The target is a DUF946 domain-containing protein from an unclassified gammaproteobacterium, possibly a single domain of it: MGVEASWFCELEHTYNDKGSGGAQDVKFFQPILPPGYSMVGGYAQGNHHGPSGCVLAVRPMNDASKALLQPATNWRQIWTDENSGAQLDGSIWHPEAASPDYICLGSVAKQGYSKPNLPNYACIHQCLVEEIPTAGYIWSDAGTGASQDVAIYELHNSNGFFAVPSHNAPRTLFDIRRNTVCKF

The starting design is a 93-residue minibinder: REEAAAVRFRITKLTPEVIKNMKGRQAEAFLDTYFADDPEEYEALRQKYAGLPRAEQAERIFKEMFGGLEPDEIDLDLPSAERRARLEELRRR

Structure prediction before any mutation:
Amino acid sequence: MGVEASWFCELEHTYNDKGSGGAQDVKFFQPILPPGYSMVGGYAQGNHHGPSGCVLAVRPMNDASKALLQPATNWRQIWTDENSGAQLDGSIWHPEAASPDYICLGSVAKQGYSKPNLPNYACIHQCLVEEIPTAGYIWSDAGTGASQDVAIYELHNSNGFFAVPSHNAPRTLFDIRRNTVCKF
Amino acid sequence: REEAAAVRFRITKLTPEVIKNMKGRQAEAFLDTYFADDPEEYEALRQKYAGLPRAEQAERIFKEMFGGLEPDEIDLDLPSAERRARLEELRRR
Repeated sequence: MGVEASWFCELEHTYNDKGSGGAQDVKFFQPILPPGYSMVGGYAQGNHHGPSGCVLAVRPMNDASKALLQPATNWRQIWTDENSGAQLDGSIWHPEAASPDYICLGSVAKQGYSKPNLPNYACIHQCLVEEIPTAGYIWSDAGTGASQDVAIYELHNSNGFFAVPSHNAPRTLFDIRRNTVCKF
Repeated sequence: REEAAAVRFRITKLTPEVIKNMKGRQAEAFLDTYFADDPEEYEALRQKYAGLPRAEQAERIFKEMFGGLEPDEIDLDLPSAERRARLEELRRR
């Protein structure tokens, strides 16, 4: 019983800040997934190039293991690029689970300001999740003129990103466990 | 119900863009998974780049292993020894 966690390197562009005049560049992506896989976060990199990495996605090992994953039941807006100079309109969102037993790892970015429609986003049962330091800072909206603040940080194990509505770095983030067996 | 639950990590298909552009910490994360069953082999490869940060070592090793290959030539589902033999065969061509 458990989840299979696979690296997906076929990513589609979802948003970038080209034209913003900000201090740093960013480009956001999400994985292109076969049926049965769920994303656990979007991918971000600090440039405007094609994707230079992969992001984790998950599927249940069997039918019983489906209980380890839940879809997002709501989305919290973290940031929009409103009033920035960016050529695209964009927003960053973090998913929420219906139950505290499930934790949603990475954030997503999209064009437009409406909530994501991502039925294949999975939040993961807390027994498969650990709280660990970030892999590092990726980008912030500093210098863009955007009305809100955001900074994004790399998730160490899942390679997604996590968005915080400030420029203050988090000490730790929730991420998928790499090396554990848990009681479910 | 009470069962043991686990996460099983796998590497799937690379893309031409990722082979060309994968850098630093991303390469490190990829190779940690790639060599999970062969840590001694990975350490031996890193010795060529002793003195560089681990992420830079990983970037160089990744480019040496996969640079110039097409994604369809790379079978990441093979057992580790077979992956290495297949990769060495490809590098000789």

The site is built largely from the target's N-terminal and C-terminal strands and nearby loops. The binder's first strand and the following loop make backbone hydrogen bonds to both ends of the target chain, while its second helix meets a polar patch around target E154, H156, N159 and R178. All structures and effects described here come from computational prediction, not experiment. Each variant is compared with the parent sequence, meaning the best design up to that point.

The first variant combines A5L, R10K, R25G and Q26M. Binder A5 rests against target L68 and R10 makes backbone bonds to target A5 and W7, while R25 and Q26 bond to target E154 and N159. Predicted binding drops. L5 reaches more hydrophobic surface, including target L128 and F184, but G25 and M26 lose their predecessors' polar bonds and binder E3 loses its hold on target F184. These losses may outweigh the added packing.

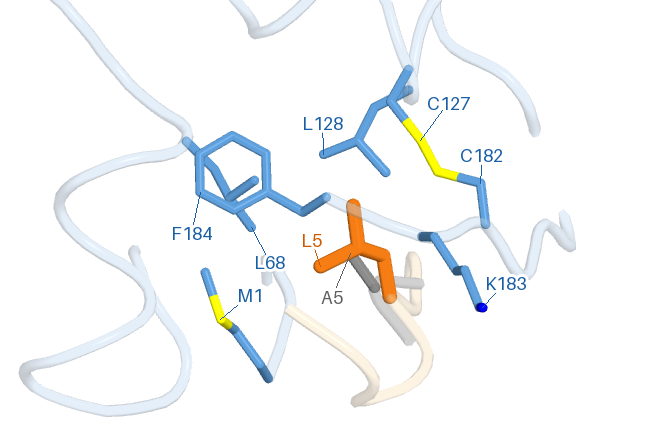
Binder A5L near target L68, L128 and F184, with the old side chain gray, the new one orange and target residues blue. Only one of the repeated predictions is pictured each time, with dashes for its possible hydrogen bonds; a bond that most other predictions lack is treated as absent in the text.

The next variant carries R1L, E2P, A5S and M22Q. Binder E2 forms a salt bridge with target K183 and A5 contacts target L68, whereas R1 and M22 only graze the surface. With these edits in place, predicted binding is far weaker, and no reliable complex emerges. Proline lacks the amide hydrogen used in strand pairing and serine is polar for a site beside leucine, so either could contribute.

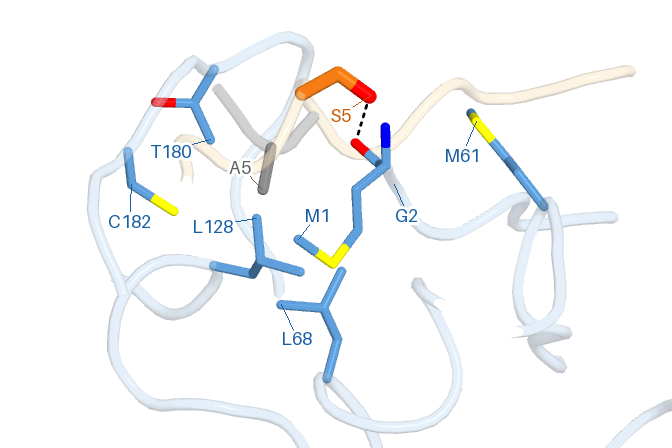
Binder A5S near target L68, L128 and C182.

R1L is then paired with R25P. Binder R1 brushes target F184, and R25 ion-pairs with target E154 and bonds to H156 and N159. Per the model, recognition of the target is about unchanged. L1 stays peripheral, P25 lies against target W7, H156, N157 and R178, and binder K23 takes up a salt bridge with E154. The arginine thus appears replaceable when other contacts compensate.

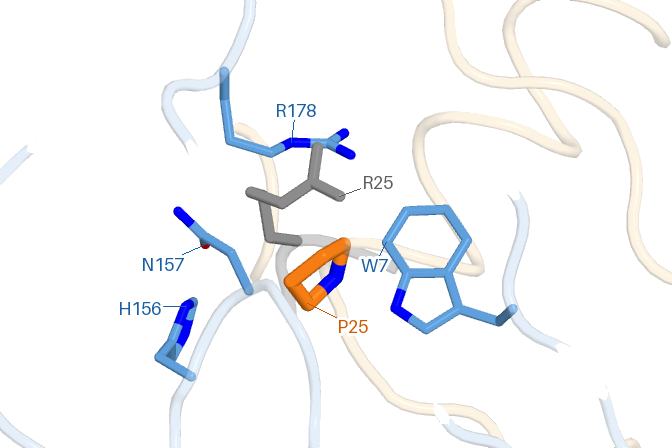
Binder R25P near target W7, H156 and R178, with the old binder laid onto the new pose.

V7L, R8L, R10H and L14A come together. Binder V7 sits against target V3, L128 and I176, R8 and R10 pair with the target's N-terminal backbone, and L14 skims target C9. R8 also forms a salt bridge with target E4. After these edits, the binder is expected to suffer a large loss in affinity. The model finds no dependable pose; removing both arginines near the acidic E4 is one possible cause.

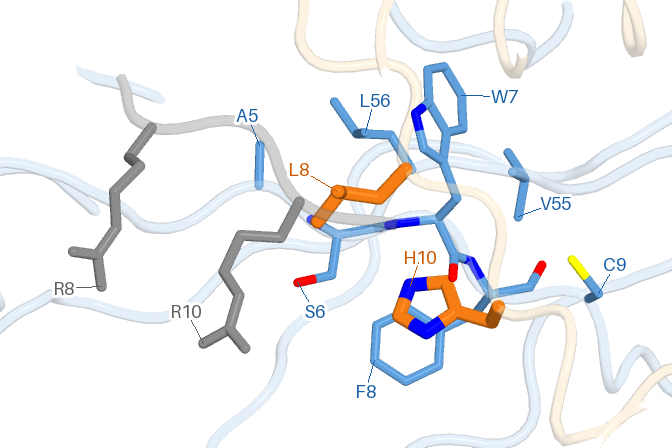
Binder R10H and R8L near target A5, S6 and W7, with the variant laid onto the earlier design's pose.

A4S and L14Y alter two marginal binder residues, A4 beside target M1, V181 and C182, and L14 beside target C9. For this variant, predicted affinity stays level. S4 gains a backbone bond to target M1 and Y14 makes no lasting contact, while binder T12 loses its bond to target W7. The small gains and losses seem to cancel.

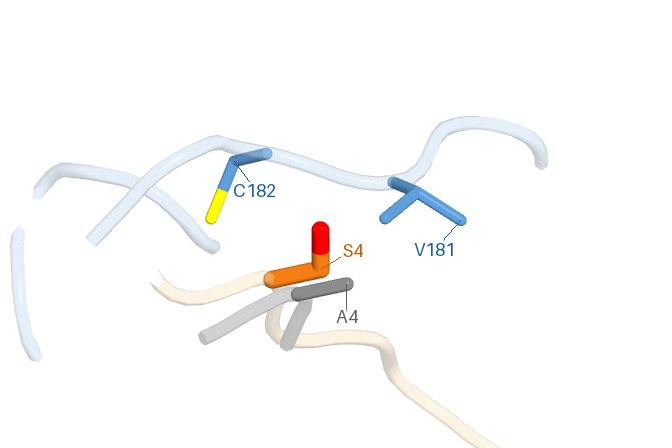
Binder A4S near target V181 and C182.

V7M is combined with A29N. Binder V7 occupies the hydrophobic patch of target V3, L128 and I176, and A29, in the second helix, has no stable contact. In silico, affinity improves, and both edits are carried forward. M7 keeps valine's partners, while N29 lies against target W7 and hydrogen-bonds to N159, R178 and the H156 backbone. An amide that both donates and accepts bonds suits this polar patch and probably explains the gain, although neither edit is tested alone.

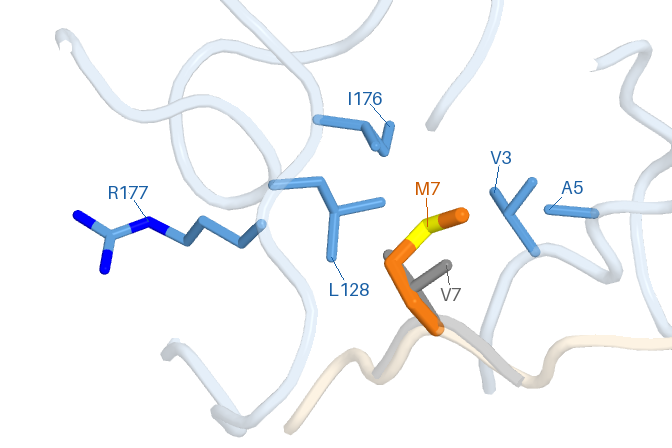
Binder V7M near target V3, L128 and I176.

M7H and N29F revisit these positions, replacing the methionine on the target's hydrophobic patch and the asparagine bonded to target H156, N159 and R178. Binding falls sharply, per the model, and the binder adopts a different pose. H7 moves to target G2, S65 and L68, while F29 contacts target W7 and R178 without the hydrogen bonds. A polar ring at a nonpolar site and a nonpolar ring at a polar one are both plausible mismatches.

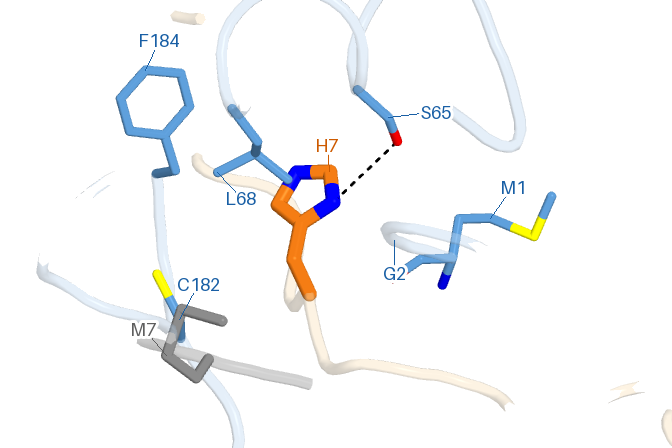
Binder M7H near target G2, S65 and L68, with the old binder laid onto the new pose.

Next come E2L and K13I. Binder E2 leans on target K183, and K13 lightly touches target C9 and E10. With both in place, computed binding is much weaker than for the parent sequence. L2 has no persistent contact, and I13 only grazes C9. Each edit removes a charge near an opposite one on the target, but such sparse contacts do not explain so large a loss.

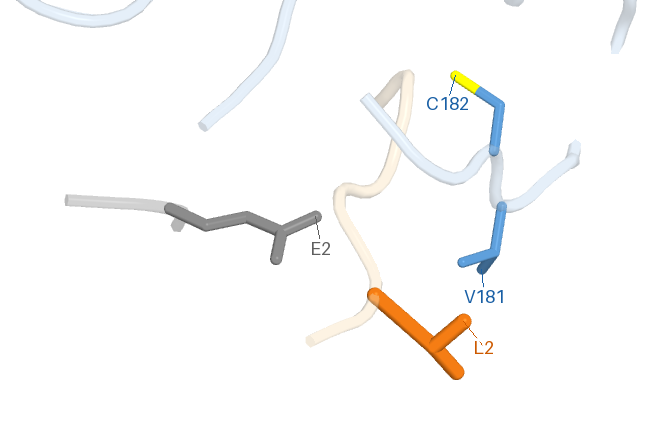
Binder E2L near target V181 and C182.

Another variant joins A6S, K13N, R25H and N29E. Binder A6 pairs with the backbone of target M1 and V3, K13 is peripheral, and R25 and N29 both bond to target H156 and N159, with R25 also bridging to E154. Per the model, these edits probably impair recognition. S6 preserves the pairing, H25 bonds to E154 and N159, and E29 forms a salt bridge with target R178. However, both bonds to the H156 backbone disappear, as does binder T33's contact with target W7. The new charge pair apparently cannot replace that network.

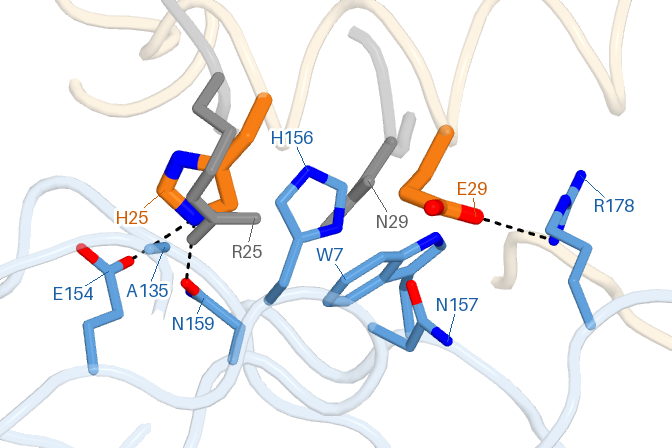
Binder R25H and N29E near target E154, H156, N159 and R178.

E3D, A6M, R10W and L14Y follow. Binder E3 and A6 make backbone bonds to the target's terminal strands, R10 now ion-pairs with target E4, and L14 remains marginal. The predicted loss in affinity is large, with no credible pose. Since L14Y was tolerated earlier, the likelier causes lie elsewhere, such as added bulk along the paired backbone or the missing charge at position 10.

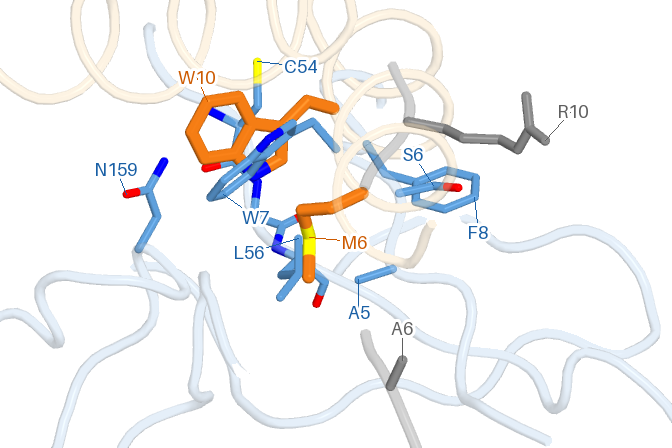
Binder R10W and A6M near target A5, S6 and W7, with the variant laid onto the earlier design's pose.

E3A is tried with T12V. Binder E3 contacts target M1 and bonds to the F184 backbone, while T12 bonds to target W7 and touches F8. Predicted affinity rises, and this variant becomes the parent sequence. V12 retains the backbone bond and the F8 contact. A3 nestles against target M1 and F184 and takes over the C182 backbone bond from binder A5, which now pairs with target T180. The strand has therefore slid along the target, perhaps helped by a small nonpolar residue at position 3.

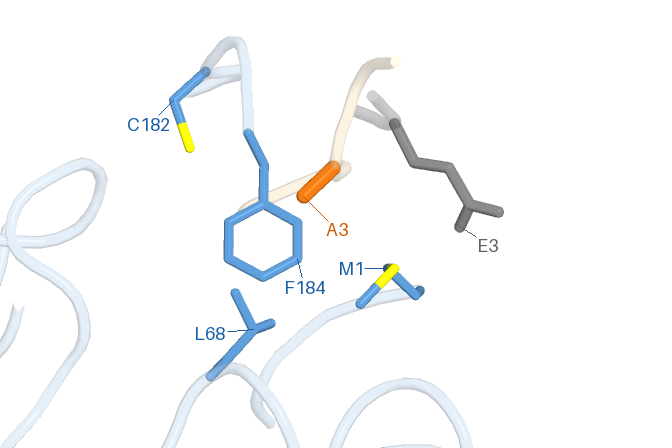
Binder E3A near target M1, C182 and F184.

A5L returns, now with M22T. Binder A5 lies against target L128 and T180, and M22 skims target S52 and C54. In silico, affinity declines steeply. L5 keeps the T180 backbone bond but exchanges L128 for target V3, I176, R177 and R178, while T22 stays marginal and binder E17 loses target S52. The contacts do not clearly account for the decline, which could stem from either edit.

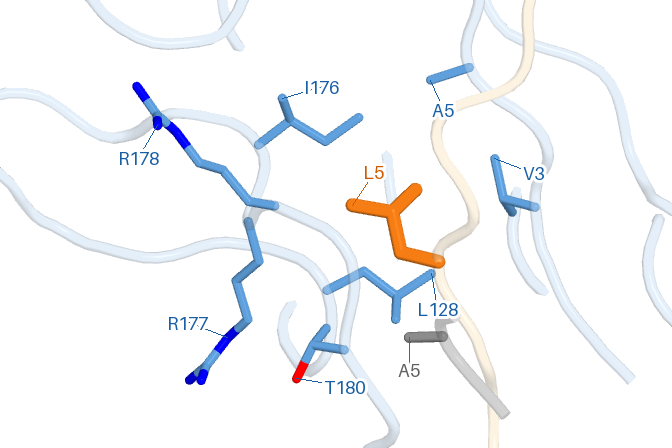
Binder A5L near target V3, L128, I176 and T180.

E2K, R10Y, V18A and F30K are introduced together. Binder R10 bridges to target E4, V18 covers target S52, G53 and C54, and E2 and F30 make only glancing contacts. Binding drops greatly, per the model, and no pose is trustworthy. The lost salt bridge and reduced packing at position 18 may matter, and a lysine in place of F30 could disturb the binder's own fold.

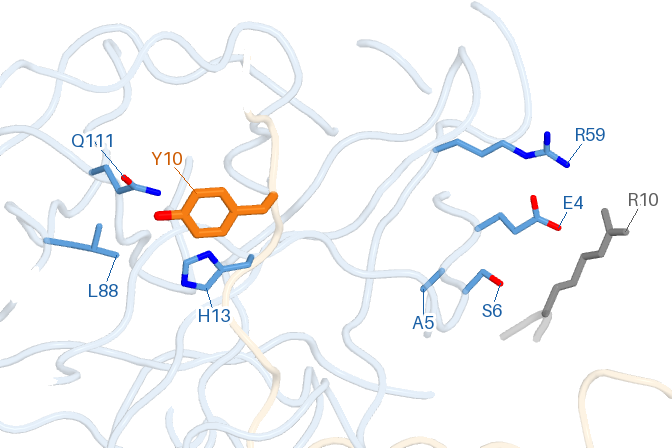
Binder R10Y near target E4, S6 and R59, with the variant laid onto the earlier design's pose.

F9I is paired with L14S. Binder F9 lies against target A5, L56 and R178 and bonds to the A5 backbone, whereas L14 just reaches target C9. With these edits, modelled binding is far weaker than for the parent sequence. S14 remains marginal, but I9 touches only target W7, and binder T15 and E17 also lose contacts. In this arrangement, the shorter, branched isoleucine probably cannot fill the space held by the aromatic ring.

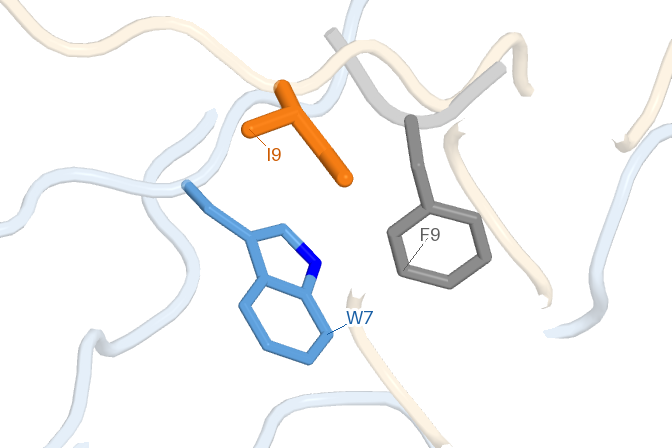
Binder F9I near target W7, with the old binder laid onto the new pose.

A4V, A5L, I11V and K20A form a further variant. Binder A4 bonds to the target M1 backbone, A5 contacts target L128 and T180, I11 grazes target S6 and W7, and K20 has no regular partner. Per the model, recognition is probably enhanced, and all four edits are kept. V4 bonds to target M1 and V3 and lies along N179 to V181. L5 fills the patch of target V3, A5, L128 and I176, while V11 and A20 remain peripheral. Because A5L appeared in two poorer variants, its value likely depends on its neighbors and the strand's alignment.

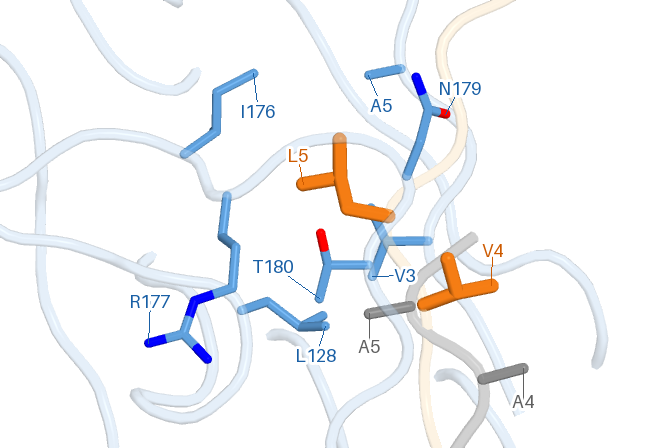
Binder A5L and A4V near target V3, L128, I176 and N179.

This variant is the best overall and is predicted, in a confidently modelled complex, to bind far better than the start. It carries E3A, A4V, A5L, V7M, I11V, T12V, K20A and A29N: REAVLAMRFRVVKLTPEVIANMKGRQAENFLDTYFADDPEEYEALRQKYAGLPRAEQAERIFKEMFGGLEPDEIDLDLPSAERRARLEELRRR

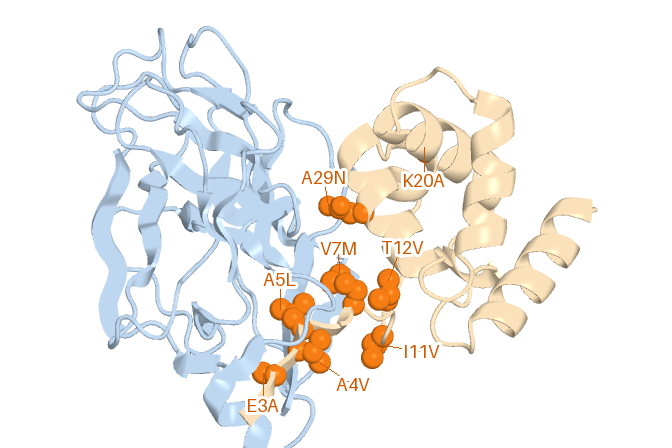
The final complex, with the target pale blue, the binder pale orange and side chains that differ from the start shown as orange spheres.

The predictions favor a binder strand that pairs with both terminal strands of the target and presents nonpolar side chains: a small one at binder position 3 against target M1, L68 and F184, valine at 4, leucine at 5 against target L128 and I176, and methionine at 7, which ends up against target W7 and L56. They also favor arginines at binder positions 8 and 10 beside target E4, valine at 18 against target S52 to C54, and asparagine at 29 to link target H156, N159 and R178, supported by binder Q26, D32 and T33. Edits best avoided, though seen only in combination, include proline or leucine at binder position 2, histidine at 7, isoleucine at 9, aromatic residues at 10, and phenylalanine or glutamate at 29. Because the strand can slide, the preferred side chain at each of its positions depends on which part of the target it faces.